# Editing an antibody against 7,8-dihydroneopterin aldolase

Target, 7,8-dihydroneopterin aldolase from Saprospiraceae: MAKIKLDGMSFYAHHGYYTHERTRGNNYMVDVTVETNIDGAALDDDLHQTINYEIIYRICSDIMEEPCKLIETVAFRIAHEIKKTFPKLKNIVVVLHKIKPELGGPVQSAQIIYKLK

Starting antibody Fv: VH: EVQLVESGGGLVQPGGSLRLSCAASGFDLDESGMVWVRQAPGKGLEWVAFIRTNSDKKYYADTMKGRFTISRDNSKNTLYLQMNSLRAEDTAVYYCTRRDPVSPIFDVWGQGTLVTVSS VL: DIQMTQSPSSLSASVGDRVTITCSASSSIVLTYWYQQKPGKSPKPWIYRVSFLASGVPSRFSGSGSGTDFTLTISSLQPEDFATYYCQHSHHGTMTFGQGTKVEIK

Numbering is sequential along each chain, and residues without a chain label are the target's. The site includes a helix bearing Ile55, Arg58, Ile59, Asp62, Ile63 and Glu65, a loop from Glu66 to Lys69, and a helix bearing Arg77, Glu81, Lys84 and Thr85. All structures and binding outcomes here are computed rather than measured.

## Step 1: heavy-chain T53A, light-chain L31F

If the starting binder carried T53A and L31F, would it bind more strongly?

Prediction: Yes, much more strongly. Light-chain Phe31 lies against Ile55, Arg58 and Ile59, where leucine reaches only Arg58, so the ring probably covers this largely nonpolar patch better. Heavy-chain Ala53 gives up threonine's side-chain hydrogen bond to Glu66 but keeps the backbone one, and its neighbours gain packing. Either edit may contribute, and both carry forward.

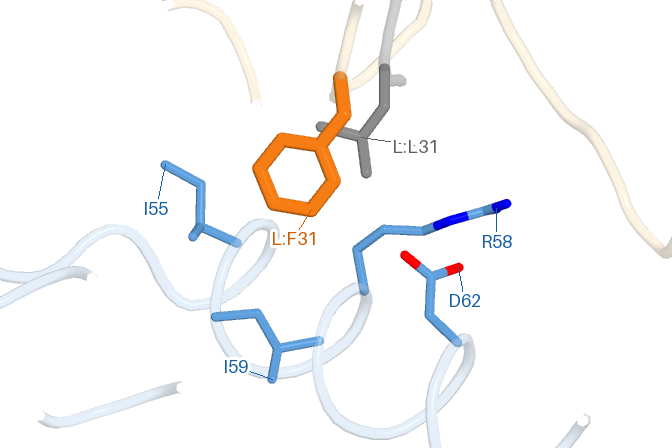
Light-chain L31F, with the old side chain gray, the new one orange, and target Ile55, Arg58, Ile59 and Asp62 blue. The close-ups each come from a single predicted structure, whose polar contacts are dashed; the description keeps to bonds found in a majority of the models.

## Step 2: heavy-chain S103D, light-chain F52R

How should S103D with F52R rank against the best design so far?

Prediction: Below it. Heavy-chain Ser103 hydrogen-bonds to Glu81, whereas aspartate sets one negative charge beside another. That repulsion may outweigh the salt bridge to Glu81 that light-chain Arg52 forms in place of phenylalanine's contact with Thr85.

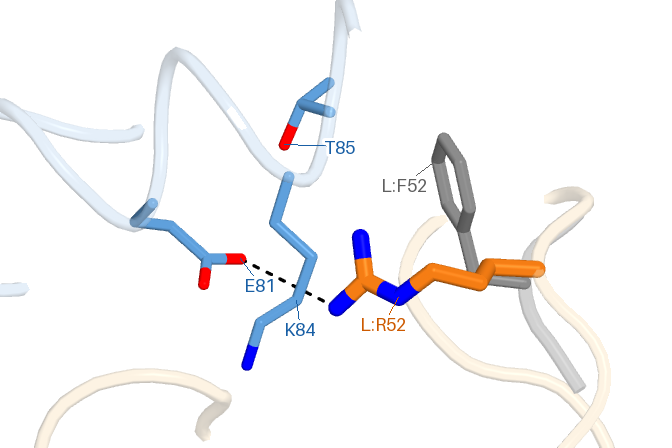
Light-chain F52R with target Glu81, Lys84 and Thr85.

## Step 3: light-chain F31L and F52Y

Is binding better, worse or the same with F31L and F52Y?

Prediction: Worse. Light-chain Tyr52 stays against Thr85 and adds a hydrogen bond to its backbone. However, light-chain Leu31 falls short of Ile59 and light-chain Val30 leaves Arg58, making thinner packing the likelier cause.

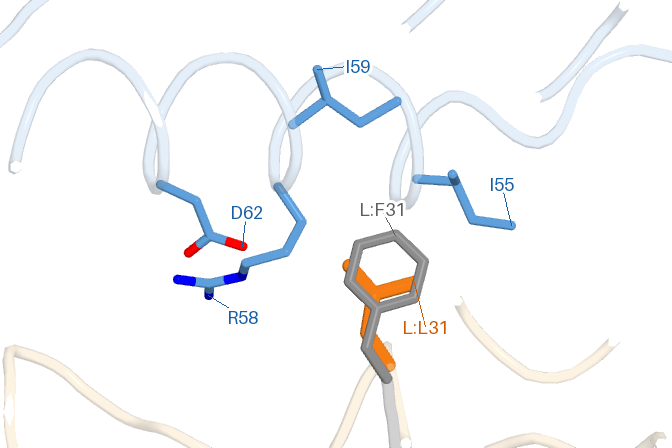
Light-chain F31L with target Ile55, Arg58, Ile59 and Asp62.

## Step 4: heavy-chain G33L, light-chain S90Y

Would G33L and S90Y strengthen binding?

Prediction: No, it would weaken sharply. Heavy-chain Leu33 presses on Glu66, which glycine only grazes. Light-chain Tyr90 trades a backbone hydrogen bond to Arg58 for packing and a hydrogen bond at Glu65. These contacts do not explain so large a drop.

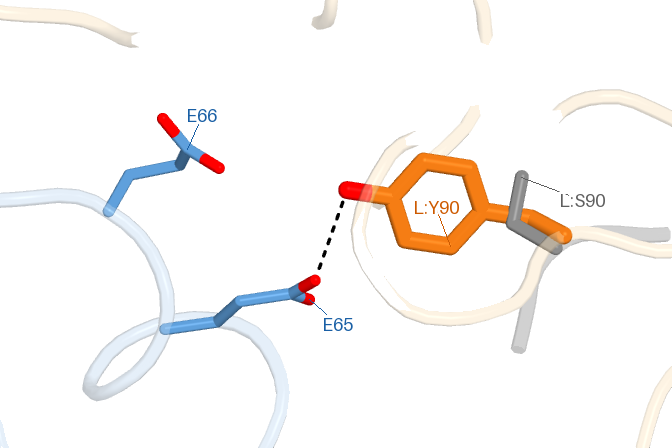
Light-chain S90Y with target Glu65 and Glu66.

## Step 5: heavy-chain N54D and V102A, light-chain F31L

Where does a variant with N54D, V102A and F31L rank?

Prediction: Far below the best design so far. Heavy-chain Asp54 gains a salt bridge to Arg22 but loses a backbone hydrogen bond to it, along with asparagine's contacts to Pro67 and Lys69. Heavy-chain Ala102 loses Glu81, and light-chain Leu31 loses Ile59. One new charge pair apparently cannot repay these losses.

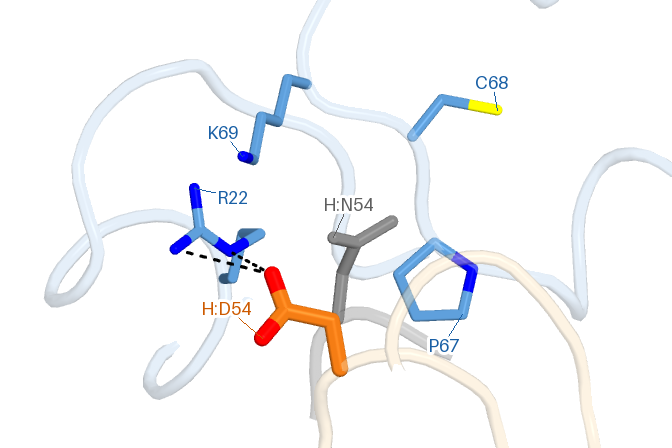
Heavy-chain N54D with target Arg22, Pro67, Cys68 and Lys69.

## Step 6: heavy-chain V102S, light-chain S51W

Do V102S and S51W leave binding better, worse or the same?

Prediction: Better. Light-chain Trp51 reaches Ile55 from a position with no lasting contact before, plausibly burying more nonpolar surface. Heavy-chain Ser102 gives up valine's packing against Arg77 and Glu81, while heavy-chain Ser103 gains a hydrogen bond to Lys84. The edits' contributions cannot be separated, and both carry forward.

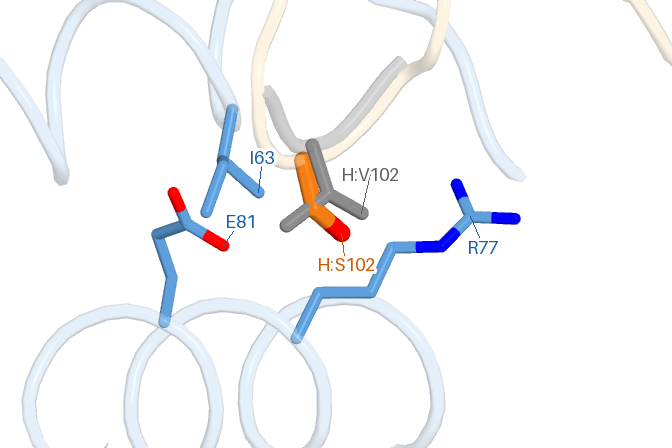
Heavy-chain V102S with target Ile63, Arg77 and Glu81.

## Step 7: heavy-chain N54D, light-chain F52A

If the binder carried N54D and F52A, would it hold more tightly?

Prediction: No, much more weakly. Heavy-chain Asp54 merely brushes Arg22, abandoning asparagine's network with Arg22, Pro67 and Lys69. Light-chain Ala52 no longer reaches Thr85, and the salt bridge from heavy-chain Glu31 to Lys69 disappears. Two parts of the interface seem to loosen together.

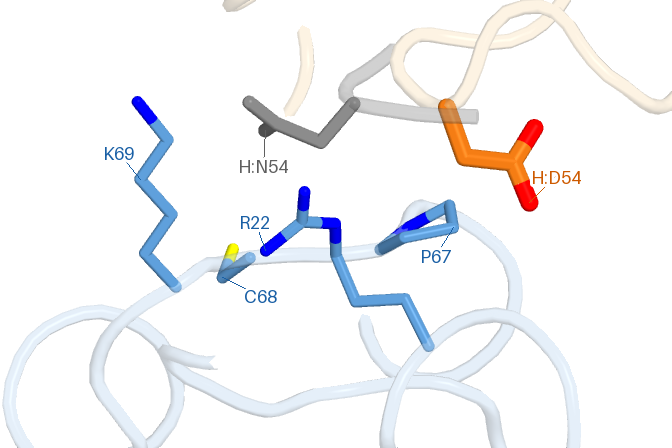
Heavy-chain N54D with target Arg22, Pro67, Cys68 and Lys69.

## Step 8: heavy-chain S32Y, light-chain H91D

How should S32Y with H91D rank against the best design so far?

Prediction: About level, so neither is kept. Heavy-chain position 32 only skims Glu66 with either residue, and light-chain position 91 makes no stable contact before or after. Even large chemical changes may matter little at the fringe.

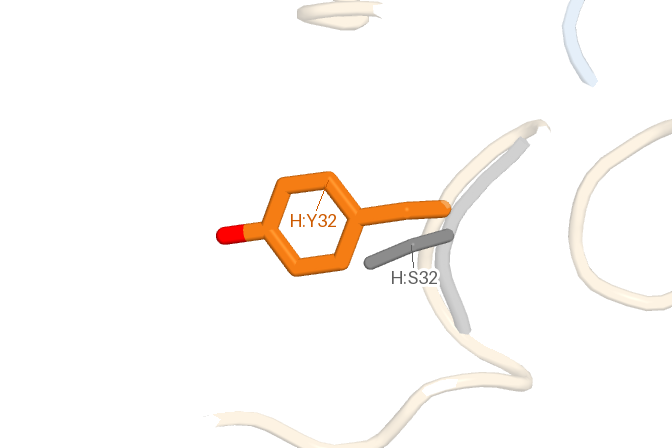
Heavy-chain S32Y, with no target residue close enough to draw.

## Step 9: heavy-chain R52Y, light-chain F31Y

Is the R52Y and F31Y variant a better, worse or equal binder?

Prediction: Worse. Heavy-chain Tyr52 hydrogen-bonds to Glu65 but, being neutral, cannot replace arginine's salt bridges to Glu65 and Glu66. Light-chain Tyr31 keeps Arg58 and loses Ile55 and Ile59, perhaps because its hydroxyl suits them poorly.

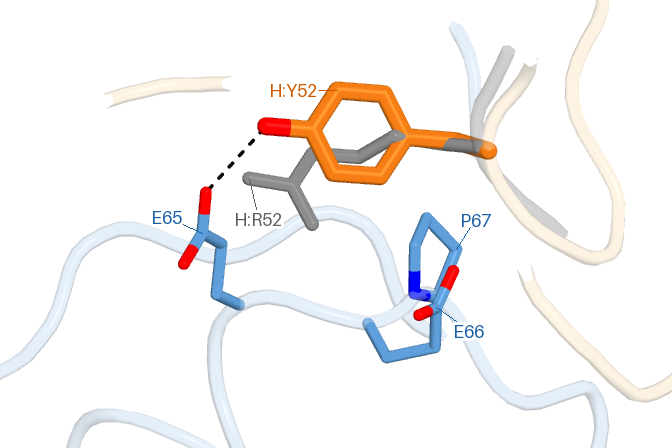
Heavy-chain R52Y with target Glu65, Glu66 and Pro67.

## Step 10: heavy-chain S103D, light-chain F31Y and S90D

Would S103D, F31Y and S90D make binding stronger?

Prediction: No, far weaker. Heavy-chain Asp103 replaces hydrogen bonds to Glu81 and Lys84 with a like charge near Glu81. Light-chain Tyr31 hydrogen-bonds to Asp62 but leaves both isoleucines, and light-chain Asp90 loses a faint contact with Arg58. Repulsion and lost packing probably add up.

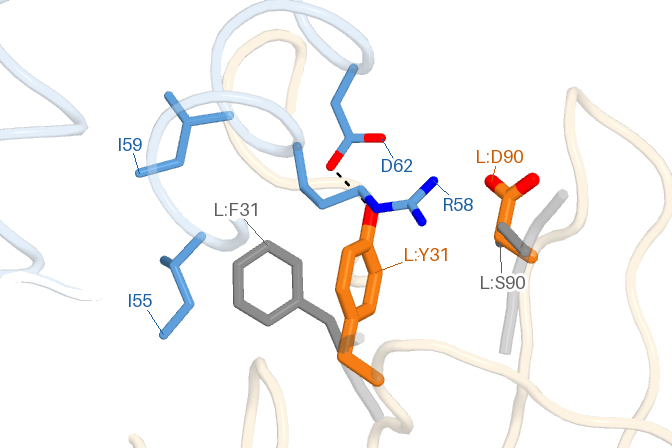
Light-chain F31Y and S90D with target Ile55, Arg58, Ile59 and Asp62.

## Step 11: heavy-chain N54Q, S55T and R99Y

Where do N54Q, S55T and R99Y place the binder?

Prediction: Far below the best design so far. Heavy-chain Gln54 keeps asparagine's packing but not its hydrogen bonds to Arg22 and Pro67. Heavy-chain Tyr99 rests against Glu66 without arginine's salt bridge. Closer packing of heavy-chain Thr55 against Arg22 and Pro67 seems a poor substitute for those polar links.

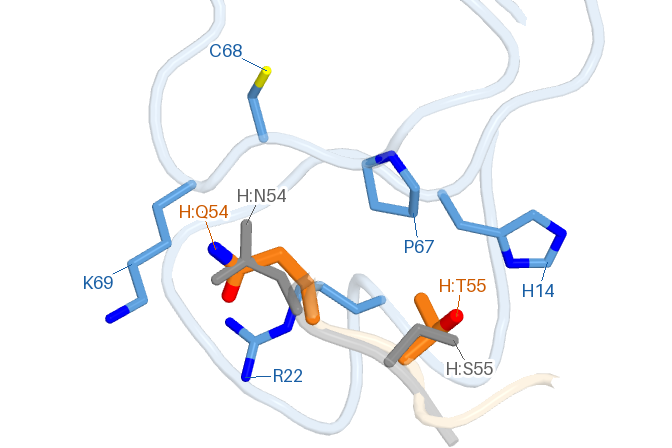
Heavy-chain N54Q and S55T with target His14, Arg22, Pro67, Cys68 and Lys69.

## Step 12: heavy-chain R52E, light-chain F31L

Is binding better, worse or unchanged with R52E and F31L?

Prediction: Much worse. Heavy-chain Glu52 keeps only the Pro67 contact, losing both salt bridges, and its negative charge is probably unwelcome near Glu65 and Glu66. Light-chain Leu31 also surrenders Ile55 and Ile59, so the cost may be shared.

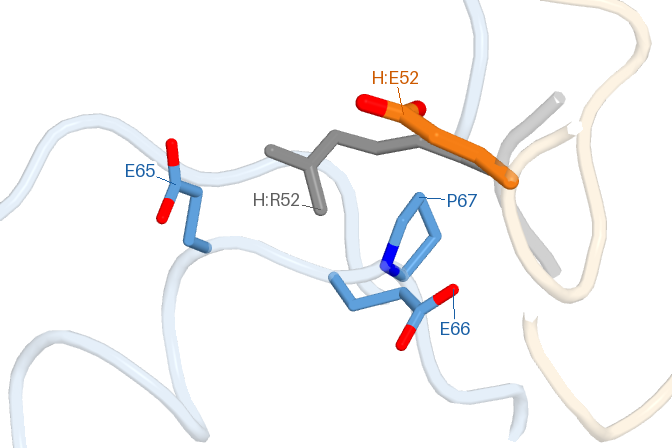
Heavy-chain R52E with target Glu65, Glu66 and Pro67.

## Step 13: heavy-chain D28T and N54L

If the binder carried D28T and N54L, would binding strengthen?

Prediction: No, it would stay about the same, and the pair is set aside. Heavy-chain position 28 has no lasting contact either way. Heavy-chain Leu54 loses the hydrogen bond to Pro67 but keeps asparagine's other contacts and adds Cys68. Extra packing may balance the missing bond.

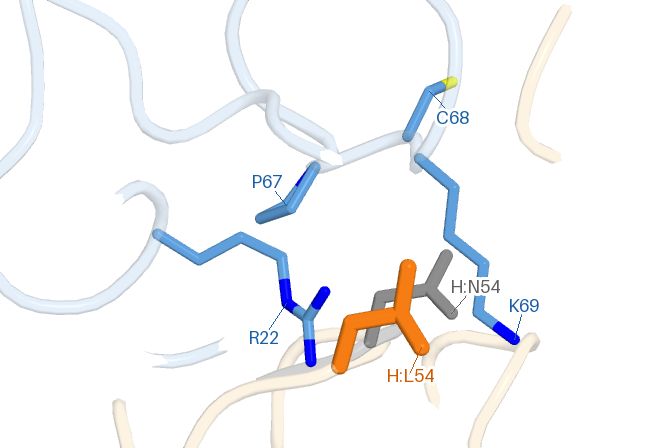
Heavy-chain N54L with target Arg22, Pro67, Cys68 and Lys69.

## Step 14: heavy-chain E31D, light-chain F52T and H89Q

How should the variant with E31D, F52T and H89Q rank?

Prediction: Roughly level with the best design so far, which stays. Heavy-chain Asp31 preserves the salt bridge to Lys69, and light-chain Gln89 loses only a glancing contact with Arg58. Light-chain Thr52 eases off Thr85, but light-chain Trp51 gains a hydrogen bond to that residue's backbone, perhaps compensating. Heavy-chain Ser103 loses both hydrogen bonds, suggesting they are dispensable.

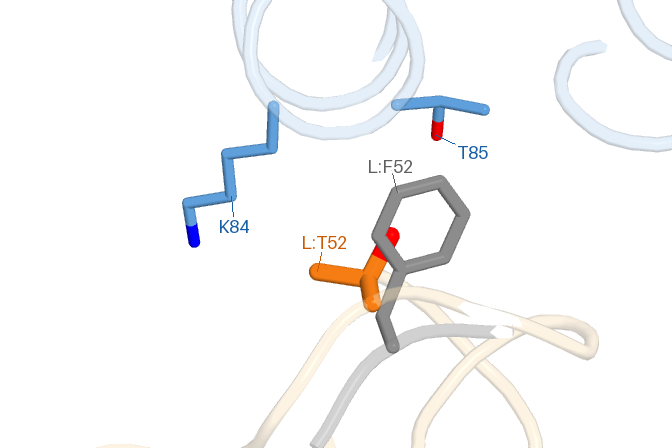
Light-chain F52T with target Lys84 and Thr85.

## Step 15: heavy-chain S102V, light-chain F31L

Do S102V and F31L make binding better, worse or no different?

Prediction: Much worse. Heavy-chain Val102 regains packing against Arg77 and Glu81, but light-chain Leu31 loses Ile55 and Ile59, and light-chain Val30 leaves Arg58. Hydrogen bonds to Glu66 and Lys84 also vanish elsewhere. Removing the ring is a recurring suspect, though the valine may contribute.

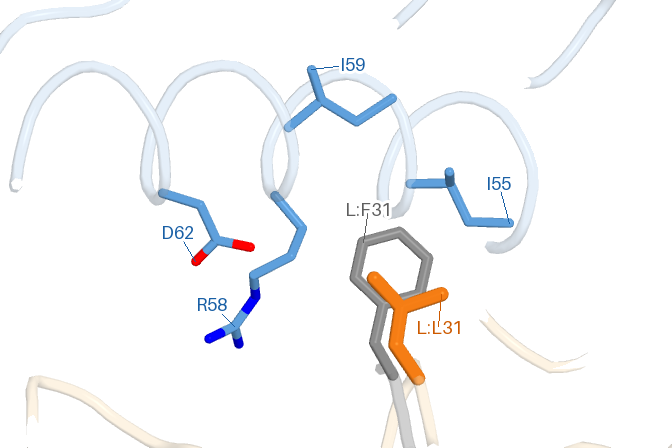
Light-chain F31L with target Ile55, Arg58, Ile59 and Asp62.

## Step 16: heavy-chain A53M and S103H

Would A53M and S103H tighten binding?

Prediction: No, it would weaken. Heavy-chain Met53 extends beyond Glu66 to Pro67 and Cys68, while heavy-chain His103 keeps a hydrogen bond to Glu81 but not Lys84. Heavy-chain Glu31 loses its salt bridge to Lys69, and heavy-chain Gly33 its backbone hydrogen bond to Glu66. The added bulk may displace these neighbours.

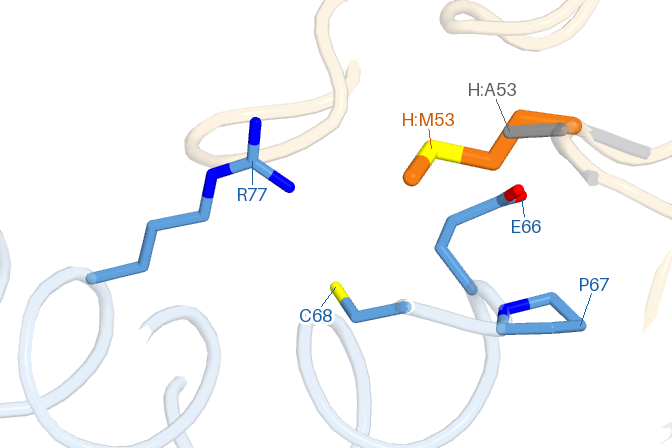
Heavy-chain A53M with target Glu66, Pro67, Cys68 and Arg77.

## Step 17: heavy-chain N54L and P104M, light-chain F52L

Where does a variant with N54L, P104M and F52L rank?

Prediction: Above the best design so far, and all three are kept. Heavy-chain Leu54 again trades a hydrogen bond for contact with Cys68. Heavy-chain Met104 adds Ile63 to proline's contact with Asp62, and light-chain Leu52 covers Lys84 as well as Thr85. Light-chain Arg49 gains a hydrogen bond to Thr85, while heavy-chain Ser103 loses its two. Broader packing plausibly explains the gain, though no edit is isolated.

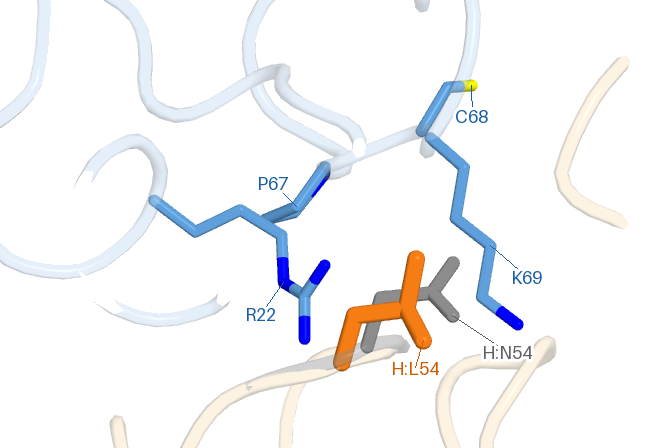
Heavy-chain N54L with target Arg22, Pro67, Cys68 and Lys69.

## The resulting design

The overall best design combines heavy-chain T53A, N54L, V102S and P104M with light-chain L31F, S51W and F52L. It is predicted to bind far better than the start, with a confidently modelled interface.

Final sequence: VH: EVQLVESGGGLVQPGGSLRLSCAASGFDLDESGMVWVRQAPGKGLEWVAFIRALSDKKYYADTMKGRFTISRDNSKNTLYLQMNSLRAEDTAVYYCTRRDPSSMIFDVWGQGTLVTVSS VL: DIQMTQSPSSLSASVGDRVTITCSASSSIVFTYWYQQKPGKSPKPWIYRVWLLASGVPSRFSGSGSGTDFTLTISSLQPEDFATYYCQHSHHGTMTFGQGTKVEIK

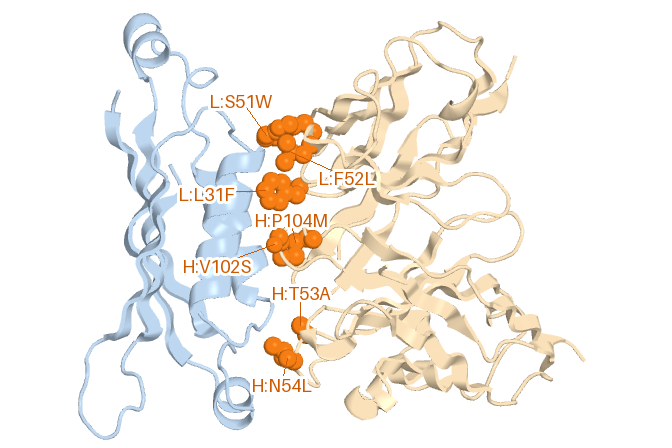
The final complex, with the target pale blue, the binder pale orange and side chains that differ from the start as orange spheres.

## What this target wants

Every step combines edits, so these preferences are inferences. The predictions favor positive charge facing the target's glutamates: heavy-chain Arg52 at Glu65 and Glu66, heavy-chain Arg99 at Glu66, and light-chain Arg49 at Glu81. Either acidic residue at heavy-chain position 31 pairs with Lys69.

On the helices they favor nonpolar cover from light-chain Phe31, Trp51 and Leu52 and heavy-chain Met104. Light-chain Phe31, spanning Ile55, Arg58 and Ile59, has the most consistent support, since every variant replacing it with leucine or tyrosine ranks lower.

At the loop they favor small heavy-chain Gly33 and Ala53, whose backbones hydrogen-bond to Glu66, and leucine or asparagine at heavy-chain position 54, both of which preserve the backbone hydrogen bond to Arg22.

The predictions disfavor variants that put aspartate or glutamine at heavy-chain position 54, place an acid at heavy-chain position 103 beside Glu81, add bulk at heavy-chain positions 33 or 53, or remove the arginines facing Glu65 and Glu66.